Student: The target is a glutaredoxin domain-containing protein from Marchantia polymorpha: MICSKNSENAVVVYSKSWCPYCGRVKSLFRELGVEFLLIELDNLVEEQEVQEALRRLTRQSTVPNIFIGGKHIGGCDDTMDLHRRGQLMPLLTAAGAKISKS

The starting nanobody, numbered sequentially along its chain, is: QVQLQESGGGLVQAGDSLRLSCAASGRISSDYIMGWFRQAPGKEREFVAASASNKFYADSVKGRFTISRNNAKNTVYLQMNSLKPEDTAVYYCVAVRLYRDGGSGSARAYAYWGQGTQVTVSS

Structure prediction before any mutation:
Amino acid sequence: MICSKNSENAVVVYSKSWCPYCGRVKSLFRELGVEFLLIELDNLVEEQEVQEALRRLTRQSTVPNIFIGGKHIGGCDDTMDLHRRGQLMPLLTAAGAKISKS
Amino acid sequence: QVQLQESGGGLVQAGDSLRLSCAASGRISSDYIMGWFRQAPGKEREFVAASASNKFYADSVKGRFTISRNNAKNTVYLQMNSLKPEDTAVYYCVAVRLYRDGGSGSARAYAYWGQGTQVTVSS
């Protein structure tokens, strides 16, 4: 279930719609023009099951929880660190993420 | 630091197949995202294929191109079937490593690019 979403999509963001850190990551990706699969956990009937599966897979219990090219990136701080270092865009493009901003 | 060298490009006719190779100077582990990009004259470099935890393809090459890798030989391949004139481009290999400094440190991602190999498809 989450393994297929993570492997089939270049960028996956596990989020809760009320979370400010999730909002920051979503805003960054939208500003950069990056297409991503958004999974708002608080909108799922199976919220608790997905959260537990993510915790087992990644040892991260928090949102946002981000995967690029099927690799676990981490959360908001990890994503912002990659961006600050100039490493986020090369990673996204190498993983085949669609960048629609021209 | 990883150095990449592409080979296998050339001039072929539409409908033909080619296999590109990308030899890495260092060990490429499963932690590397390996990929292929291409750049036609006067166009921006575009994504072709990636090999990470799964394989991803540009829509324009799905069903025709296959990425594969042999980590023991430090080599990545791009099998290109049913080639079209619009596939004409310089093809670049890329390697991206994602890791954490000291295991719990900041995430880091480094990208290494090859010099490219020309593929020309005539009609």
């Amino acid at each position: 279930m989450i393994c297929s979403k993570n492997s089939e999509n270049a960028v996956v963001v596990y989020s809760k719609s009320w979370c400010p850190y999730c909002g920051r990551v979503k805003s960054l990706f939208r500003e950069l023009g990056v297409e991503f699969l958004l999974i708002e956990l608080d909108n799922l009937v199976e919220e608790q099951e997905v959260q537990e599966a993510l915790r087992r897979l990644t040892r991260q219990s928090t949102v946002p929880n981000i995967f690029i090219g099927g690799k676990h990136i981490g959360g908001c701080d990890d994503t912002m660190d990659l961006h600050r270092r100039g490493q986020l865009m090369p990673l996204l493009t190498a993983a085949g993420a669609k960048i629609s901003k021209s | 630091q990883v150095q990449l060298q592409e080979s296998g490009g050339g001039l072929v006719q539409a409908g033909d197949s080619l296999r590109l190779s990308c030899a890495a100077s260092g060990r490429i582990s499963s932690d590397y995202i390996m990929g292929w990009f291409r750049q036609a004259p006067g166009k921006e470099r575009e994504f072709v294929a990636a090999s990470a935890s799964n394989k991803f393809y540009a829509d324009s090459v799905k069903g025709r191109f296959t990425i594969s890798r042999n980590n023991a030989k430090n080599t990545v391949y791009l099998q290109m079937n049913s080639l079209k004139p619009e596939d004409t481009a310089v093809y670049y290999c890329v390697a991206v490593r994602l890791y954490r400094d000291g295991g719990s440190g900041s995430a880091r991602a480094y990208a290494y690019w090859g010099q490219g190999t020309q593929v020309t498809v005539s009609s």

Tutor: Every structure and outcome here is predicted, and none comes from measurement.

Student: The first step gives the binder aspartate in place of Ser30, methionine in place of Leu98 and glutamate in place of Arg108. Would you keep this variant or drop it?

Tutor: Drop it; predicted binding suffers badly. Originally, Ser30 in CDR1 hydrogen-bonds through its backbone to target Lys71. In CDR3, Leu98 rests against target Ile73, and Arg108 against target Arg85 despite their like charges. Glutamate might seem a better partner for that arginine, but the variant has no reliable placement on the target, and no single mutation can be blamed.

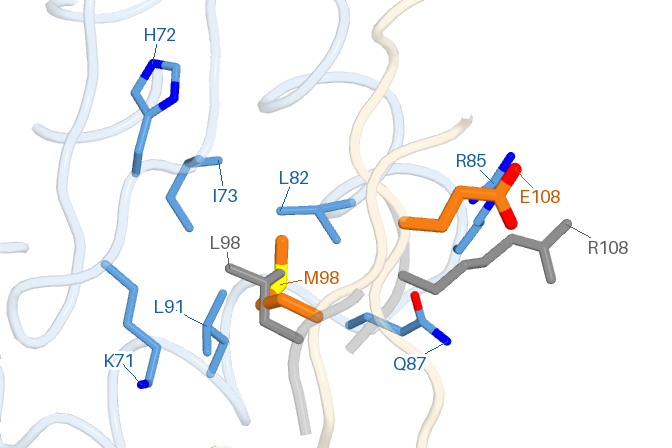
Methionine in place of Leu98 and glutamate in place of Arg108, with old side chains gray, new ones orange and target residues, including Ile73 and Arg85, blue. Dashes in these pictures mark polar contacts in a single prediction; the text follows the consensus of the predictions, so the two can differ.

Student: Is it true that aspartate in place of Asn54, leucine in place of Phe56 and serine in place of Ala109 would leave binding unaffected?

Tutor: No, binding is predicted to drop. In CDR2, Asn54 hydrogen-bonds to the backbone of target Ser7, while Phe56 lies across target Glu8, Asn9 and Ala10. Ala109 in CDR3 touches target Leu91 and bonds through its backbone to target Gln87. The altered complex is too uncertain to show which contact suffers.

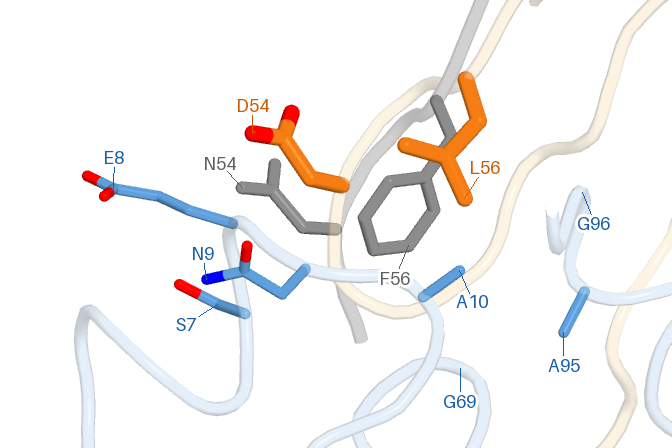
Leucine in place of Phe56 and aspartate in place of Asn54, near target Ser7 through Ala10.

Student: Does proline in place of Ala111 help or hurt?

Tutor: Neither, in the prediction. This CDR3 alanine only grazes target Pro90. Proline sits more fully against it, and binder Ser106 gains packing against target Asp81, but the added contact brings no clear benefit. The starting sequence remains the working design.

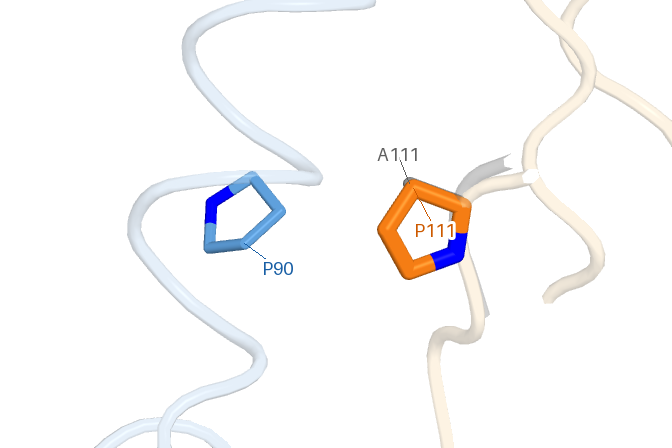
Proline in place of Ala111, beside target Pro90.

Student: True or false: with glycine in place of Ala52, tyrosine in place of Ser53 and lysine in place of Tyr110, the nanobody binds less tightly than the working design.

Tutor: True, it is predicted to bind less tightly. In CDR2, Ala52 and Ser53 fit against target Gly69 and Gly70, with the serine hydrogen-bonding to the Gly69 backbone. Tyr110 in CDR3 just brushes target Gln87. A tyrosine might crowd the target's glycines, but without a dependable model of this variant that is a guess.

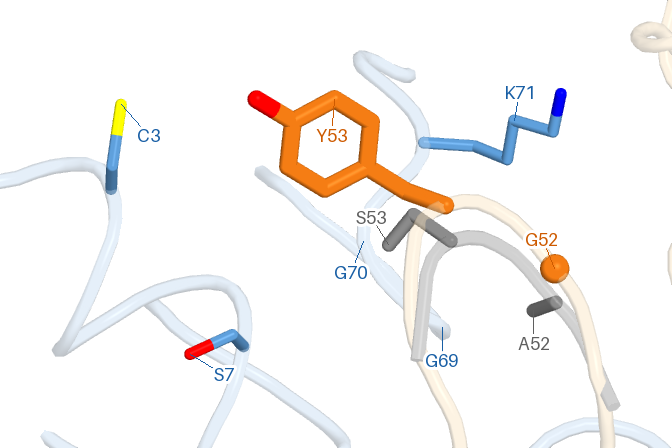
Tyrosine in place of Ser53 and glycine in place of Ala52, near target Gly69, Gly70 and Lys71.

Student: Would you keep or drop tyrosine in place of Arg100?

Tutor: Drop it; modelled binding suffers. This CDR3 arginine forms a salt bridge with target Asp78 and a hydrogen bond to the backbone of target Ile73. No convincing complex emerges with tyrosine, which is neutral, so the lost charge pairing is a plausible cause.

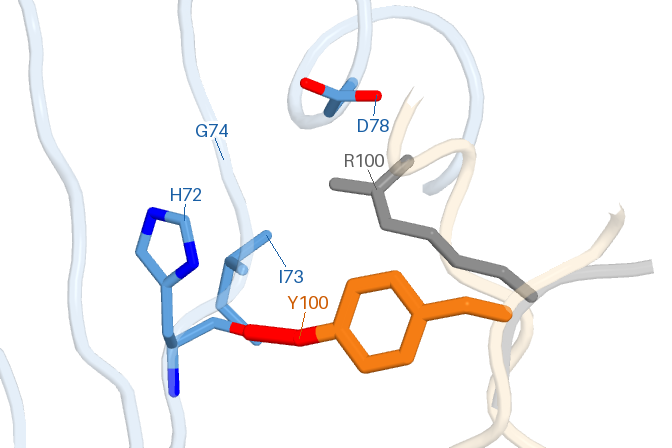
Tyrosine in place of Arg100, near target Ile73 and Asp78.

Student: Is it true that tryptophan in place of Ala50 would leave binding unaffected?

Tutor: No, computed binding falls sharply. The small side chain of Ala50, in CDR2, meets target Ala95. The variant cannot be placed with confidence, and I infer that there is too little room for a bulky double ring.

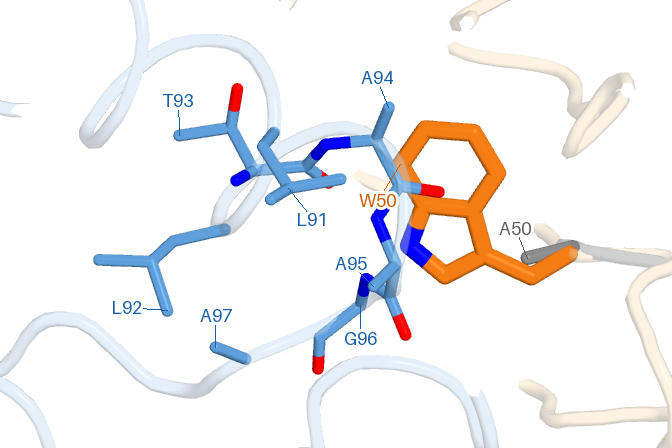
Tryptophan in place of Ala50, laid onto the earlier design's pose near target Ala94, Ala95 and Gly96.

Student: Does aspartate in place of Tyr110 help or hurt?

Tutor: It helps predicted binding. Where tyrosine hardly reaches target Gln87, aspartate makes a hydrogen bond, probably because its carboxylate is a good acceptor for the glutamine amide. Binder Ser53 also gains a bond to the backbone of target Gly70. Asp110 joins the working design.

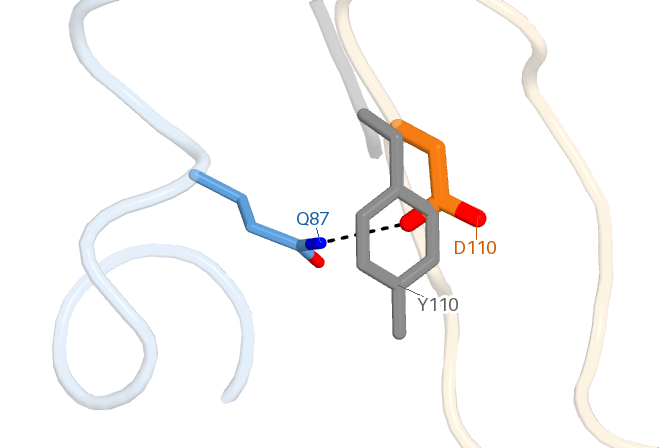
Aspartate in place of Tyr110, beside target Gln87.

Student: True or false: glycine in place of Ala52, on its own, weakens binding.

Tutor: True, the prediction is weaker binding. Alanine nestles against target Gly69, whereas glycine only skims that residue and target Lys71. Removing the methyl group probably costs packing and may loosen CDR2, at least with its present neighbours. Alanine stays.

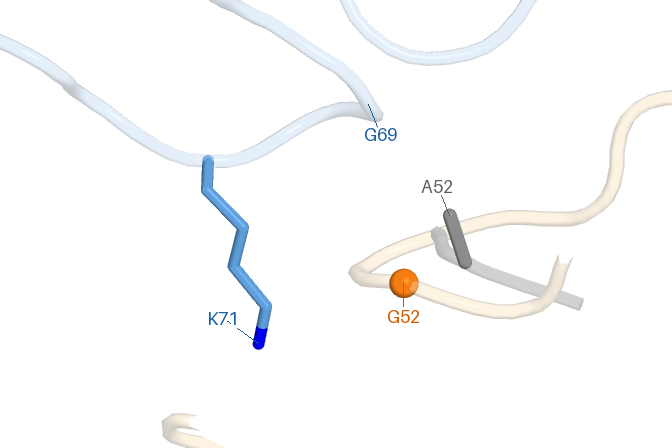
Glycine in place of Ala52, near target Gly69 and Lys71.

Student: Would you keep or drop alanine in place of Val96?

Tutor: Drop it; expected binding suffers. Val96 in CDR3 presses on target Leu91 and Ala94, which the shorter alanine scarcely reaches. Binder Ser53 also loses its backbone-to-backbone bond with target Gly69, Leu98 its contact with target Lys71, and Asp110 its bond to target Gln87. Valine's nonpolar bulk may therefore help seat the wider interface.

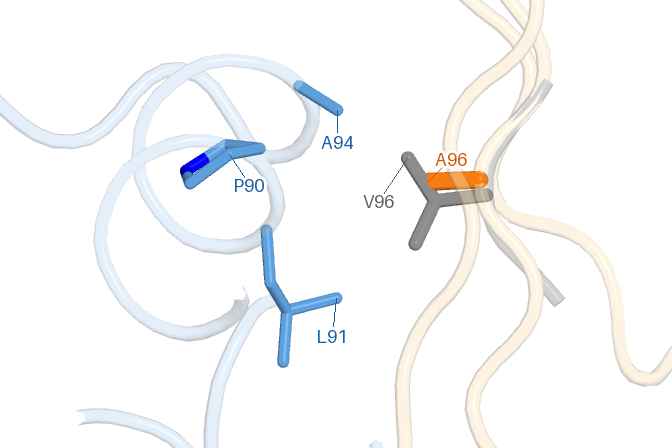
Alanine in place of Val96, near target Pro90, Leu91 and Ala94.

Student: Is it true that threonine in place of Ser53 would leave binding unaffected?

Tutor: Yes, essentially unaffected in the model. Threonine retains a hydroxyl and makes the same hydrogen bonds to the backbone of target Gly69 and Gly70. Its extra methyl finds no new partner, and the working design keeps serine.

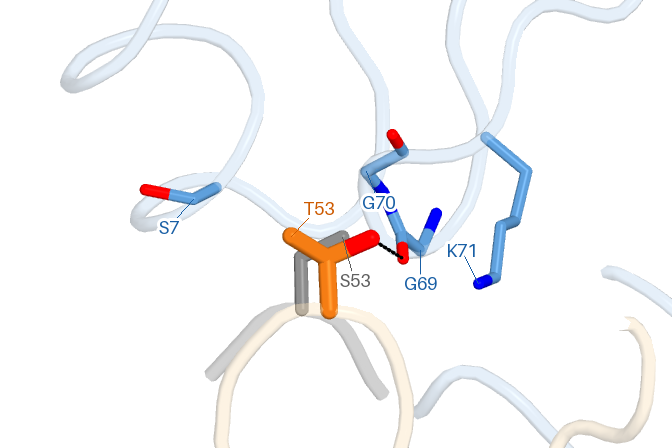
Threonine in place of Ser53, near target Gly69 and Gly70.

Student: Does valine in place of Ile33 help or hurt?

Tutor: It hurts predicted binding. Ile33 in CDR1 spans target Lys71, Ala94 and Ala95. Valine keeps both alanines but loses the lysine, suggesting that isoleucine's extra carbon supplies useful reach.

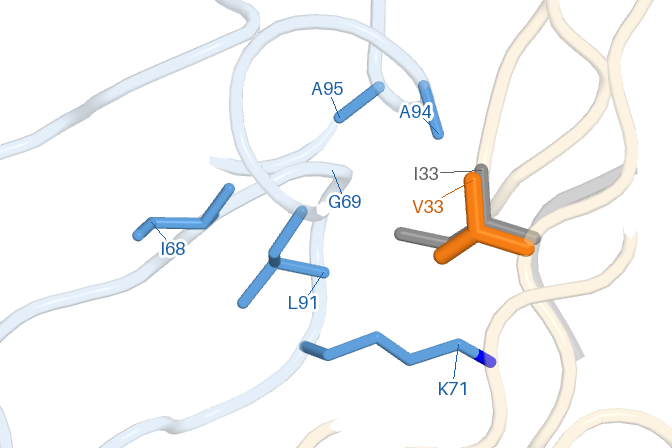
Valine in place of Ile33, near target Lys71, Ala94 and Ala95.

Student: True or false: methionine in place of Ser30, proline in place of Asp31 and tryptophan in place of Arg100 together weaken binding.

Tutor: True, and the predicted loss is large. In CDR1, Ser30 has its backbone bond to target Lys71, which binder Asp31 lightly touches. Proline could distort that loop, and tryptophan cannot replace arginine's salt bridge to target Asp78. With no trustworthy structure, these possible causes stay entangled.

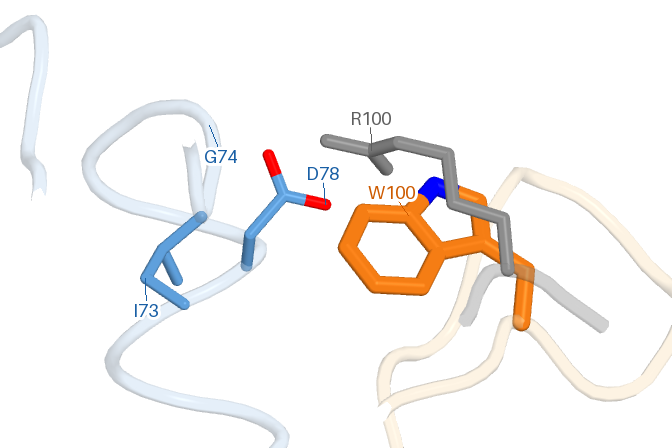
Tryptophan in place of Arg100, near target Ile73, Gly74 and Asp78.

Student: Would you keep or drop isoleucine in place of Ala50?

Tutor: Drop it; computed binding suffers severely. Alanine's fit against target Ala95 again gives way to an uncertain complex. Both isoleucine and tryptophan are hydrophobic and larger than alanine, so size is the likely problem.

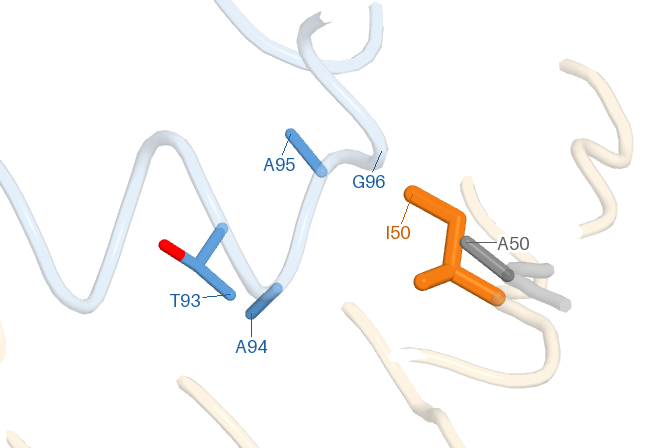
Isoleucine in place of Ala50, near target Thr93 through Gly96.

Student: Is it true that glycine in place of Ala52, glycine in place of Ser53 and methionine in place of Ala107 would leave binding unaffected?

Tutor: No, predicted binding rises, and all three enter the working design. In CDR3, Ala107 touches only target Leu82, while the long, flexible methionine also reaches target Ile73 and Asp78. Binder Gly53 keeps the backbone-to-backbone bond with target Gly69 but sheds serine's other contacts. Binder Gly52 makes only glancing contact, and Val96 loses its packing against target Ala94.

Methionine is a tempting explanation, especially as Gly52 alone is unfavourable. However, paired glycines might also let CDR2 settle differently, and this step cannot separate the effects.

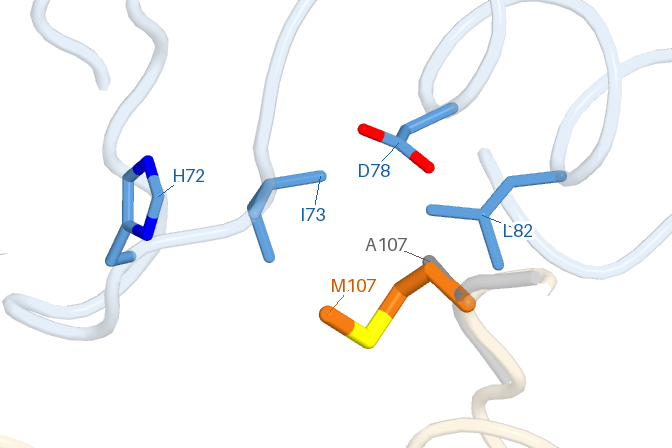
Methionine in place of Ala107, near target Ile73, Asp78 and Leu82.

Student: Does glutamine in place of Phe56 help or hurt?

Tutor: It helps greatly in the prediction and is carried forward. Phenylalanine here touches target Asn9, Ala10 and Gly69, and glutamine keeps only Ala10. But binder Asn54 gains a hydrogen bond to the backbone of target Asn6, plus packing and a backbone-to-backbone bond with target Gly69. Replacing the rigid ring with a slimmer, polar side chain may let CDR2 close onto the target's backbone. That apparently outweighs binder Met107 losing contact with target Asp78.

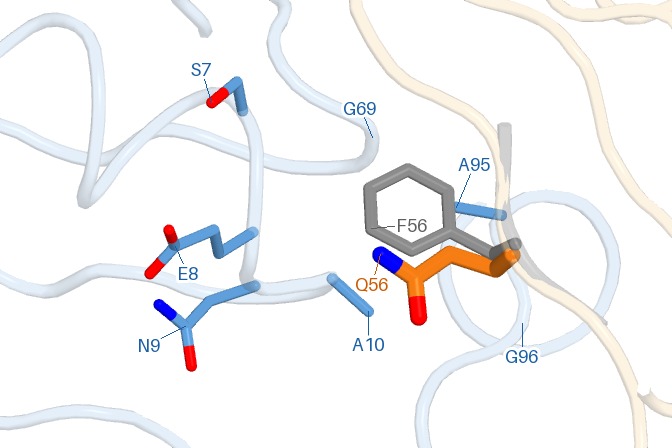
Glutamine in place of Phe56, near target Asn9, Ala10 and Gly69.

Student: True or false: threonine in place of Lys55, phenylalanine in place of Gln56 and threonine in place of Ser104 give looser binding than the working design.

Tutor: True, modelled binding is looser. Phenylalanine covers target Glu8 and Asn9 as well as Ala10, yet binder Asn54 loses its backbone bond with target Gly69. In CDR2, Thr55 grazes target Ser7 where lysine has no lasting contact, and neither residue at CDR3 position 104 engages the target steadily. The ring is the likeliest culprit, given the previous step.

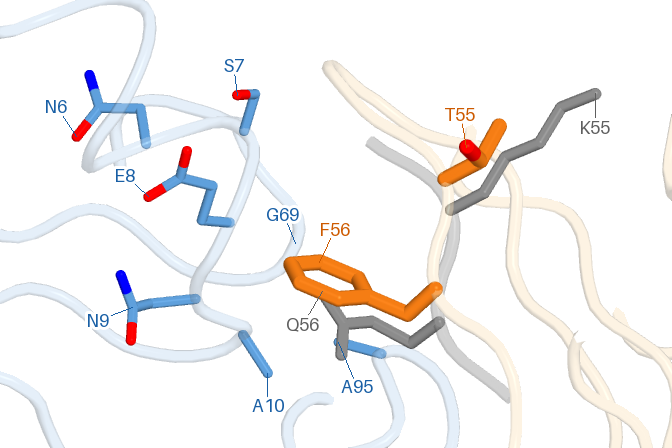
Phenylalanine in place of Gln56 and threonine in place of Lys55, near target Ser7 through Ala10.

Student: Would you keep or drop a variant with phenylalanine in place of Gln56, histidine in place of Arg97 and valine in place of Ala111?

Tutor: Drop it; predicted binding suffers. In CDR3, valine adds contact with target Pro90, and position 97 has no stable target partner either way. Phenylalanine again spreads over target Glu8 through Ala10, while binder Asn54 loses its bonds to the backbone of target Asn9 and Gly69, and its packing on the latter. This again suggests that the ring disturbs its neighbour, though the other mutations may contribute.

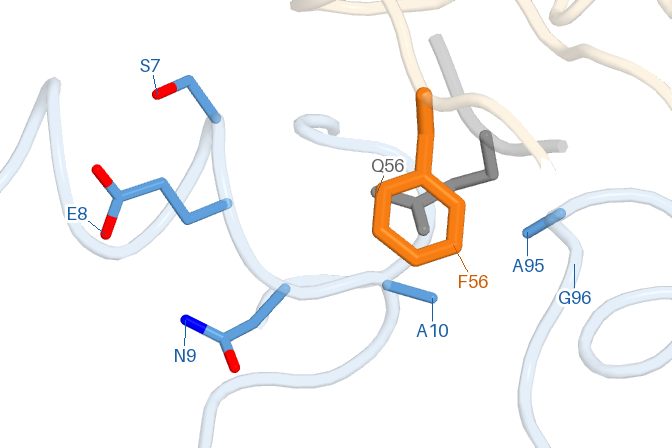
Phenylalanine in place of Gln56, near target Glu8, Asn9 and Ala10.

Student: Which design is best overall?

Tutor: The one carrying Gly52, Gly53, Gln56, Met107 and Asp110. Its interface is confidently modelled, and it is predicted to bind far better than the start: QVQLQESGGGLVQAGDSLRLSCAASGRISSDYIMGWFRQAPGKEREFVAASGGNKQYADSVKGRFTISRNNAKNTVYLQMNSLKPEDTAVYYCVAVRLYRDGGSGSMRADAYWGQGTQVTVSS

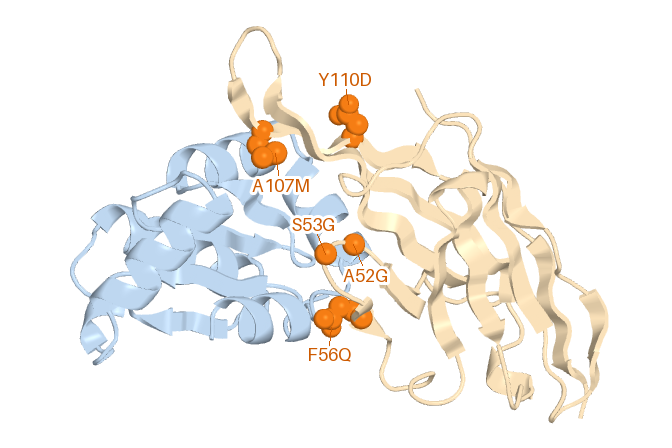
The whole final complex, with the target pale blue, the binder pale orange and side chains that differ from the start as orange spheres.

Student: What does this target want from a binder?

Tutor: In CDR2, the predictions favour hydrogen bonds to the target's backbone: binder Gly53 and Asn54 with target Gly69, and Asn54 with target Asn6 and Asn9. Glutamine at binder position 56 seems to support these better than phenylalanine, and position 50 favours a small alanine against target Ala95.

In CDR3, they favour positive Arg100 opposite target Asp78 and an acceptor, Asp110, for target Gln87. Nonpolar packing comes from binder Leu98, Met107 and Ala109 across target Ile73, Leu82 and Leu91, although Met107 is supported only together with the two glycines. Binder Ile33 spans target Lys71 and Ala95, while framework Phe37 and Phe47, never varied, cover target Thr93 through Gly96.

The predictions argue against bulk at binder position 50, aromatic replacements for Arg100, and shortening Ile33 or Val96. They also give no automatic reward for touching more of the target, so judge each side chain by what it lets its neighbours do as well.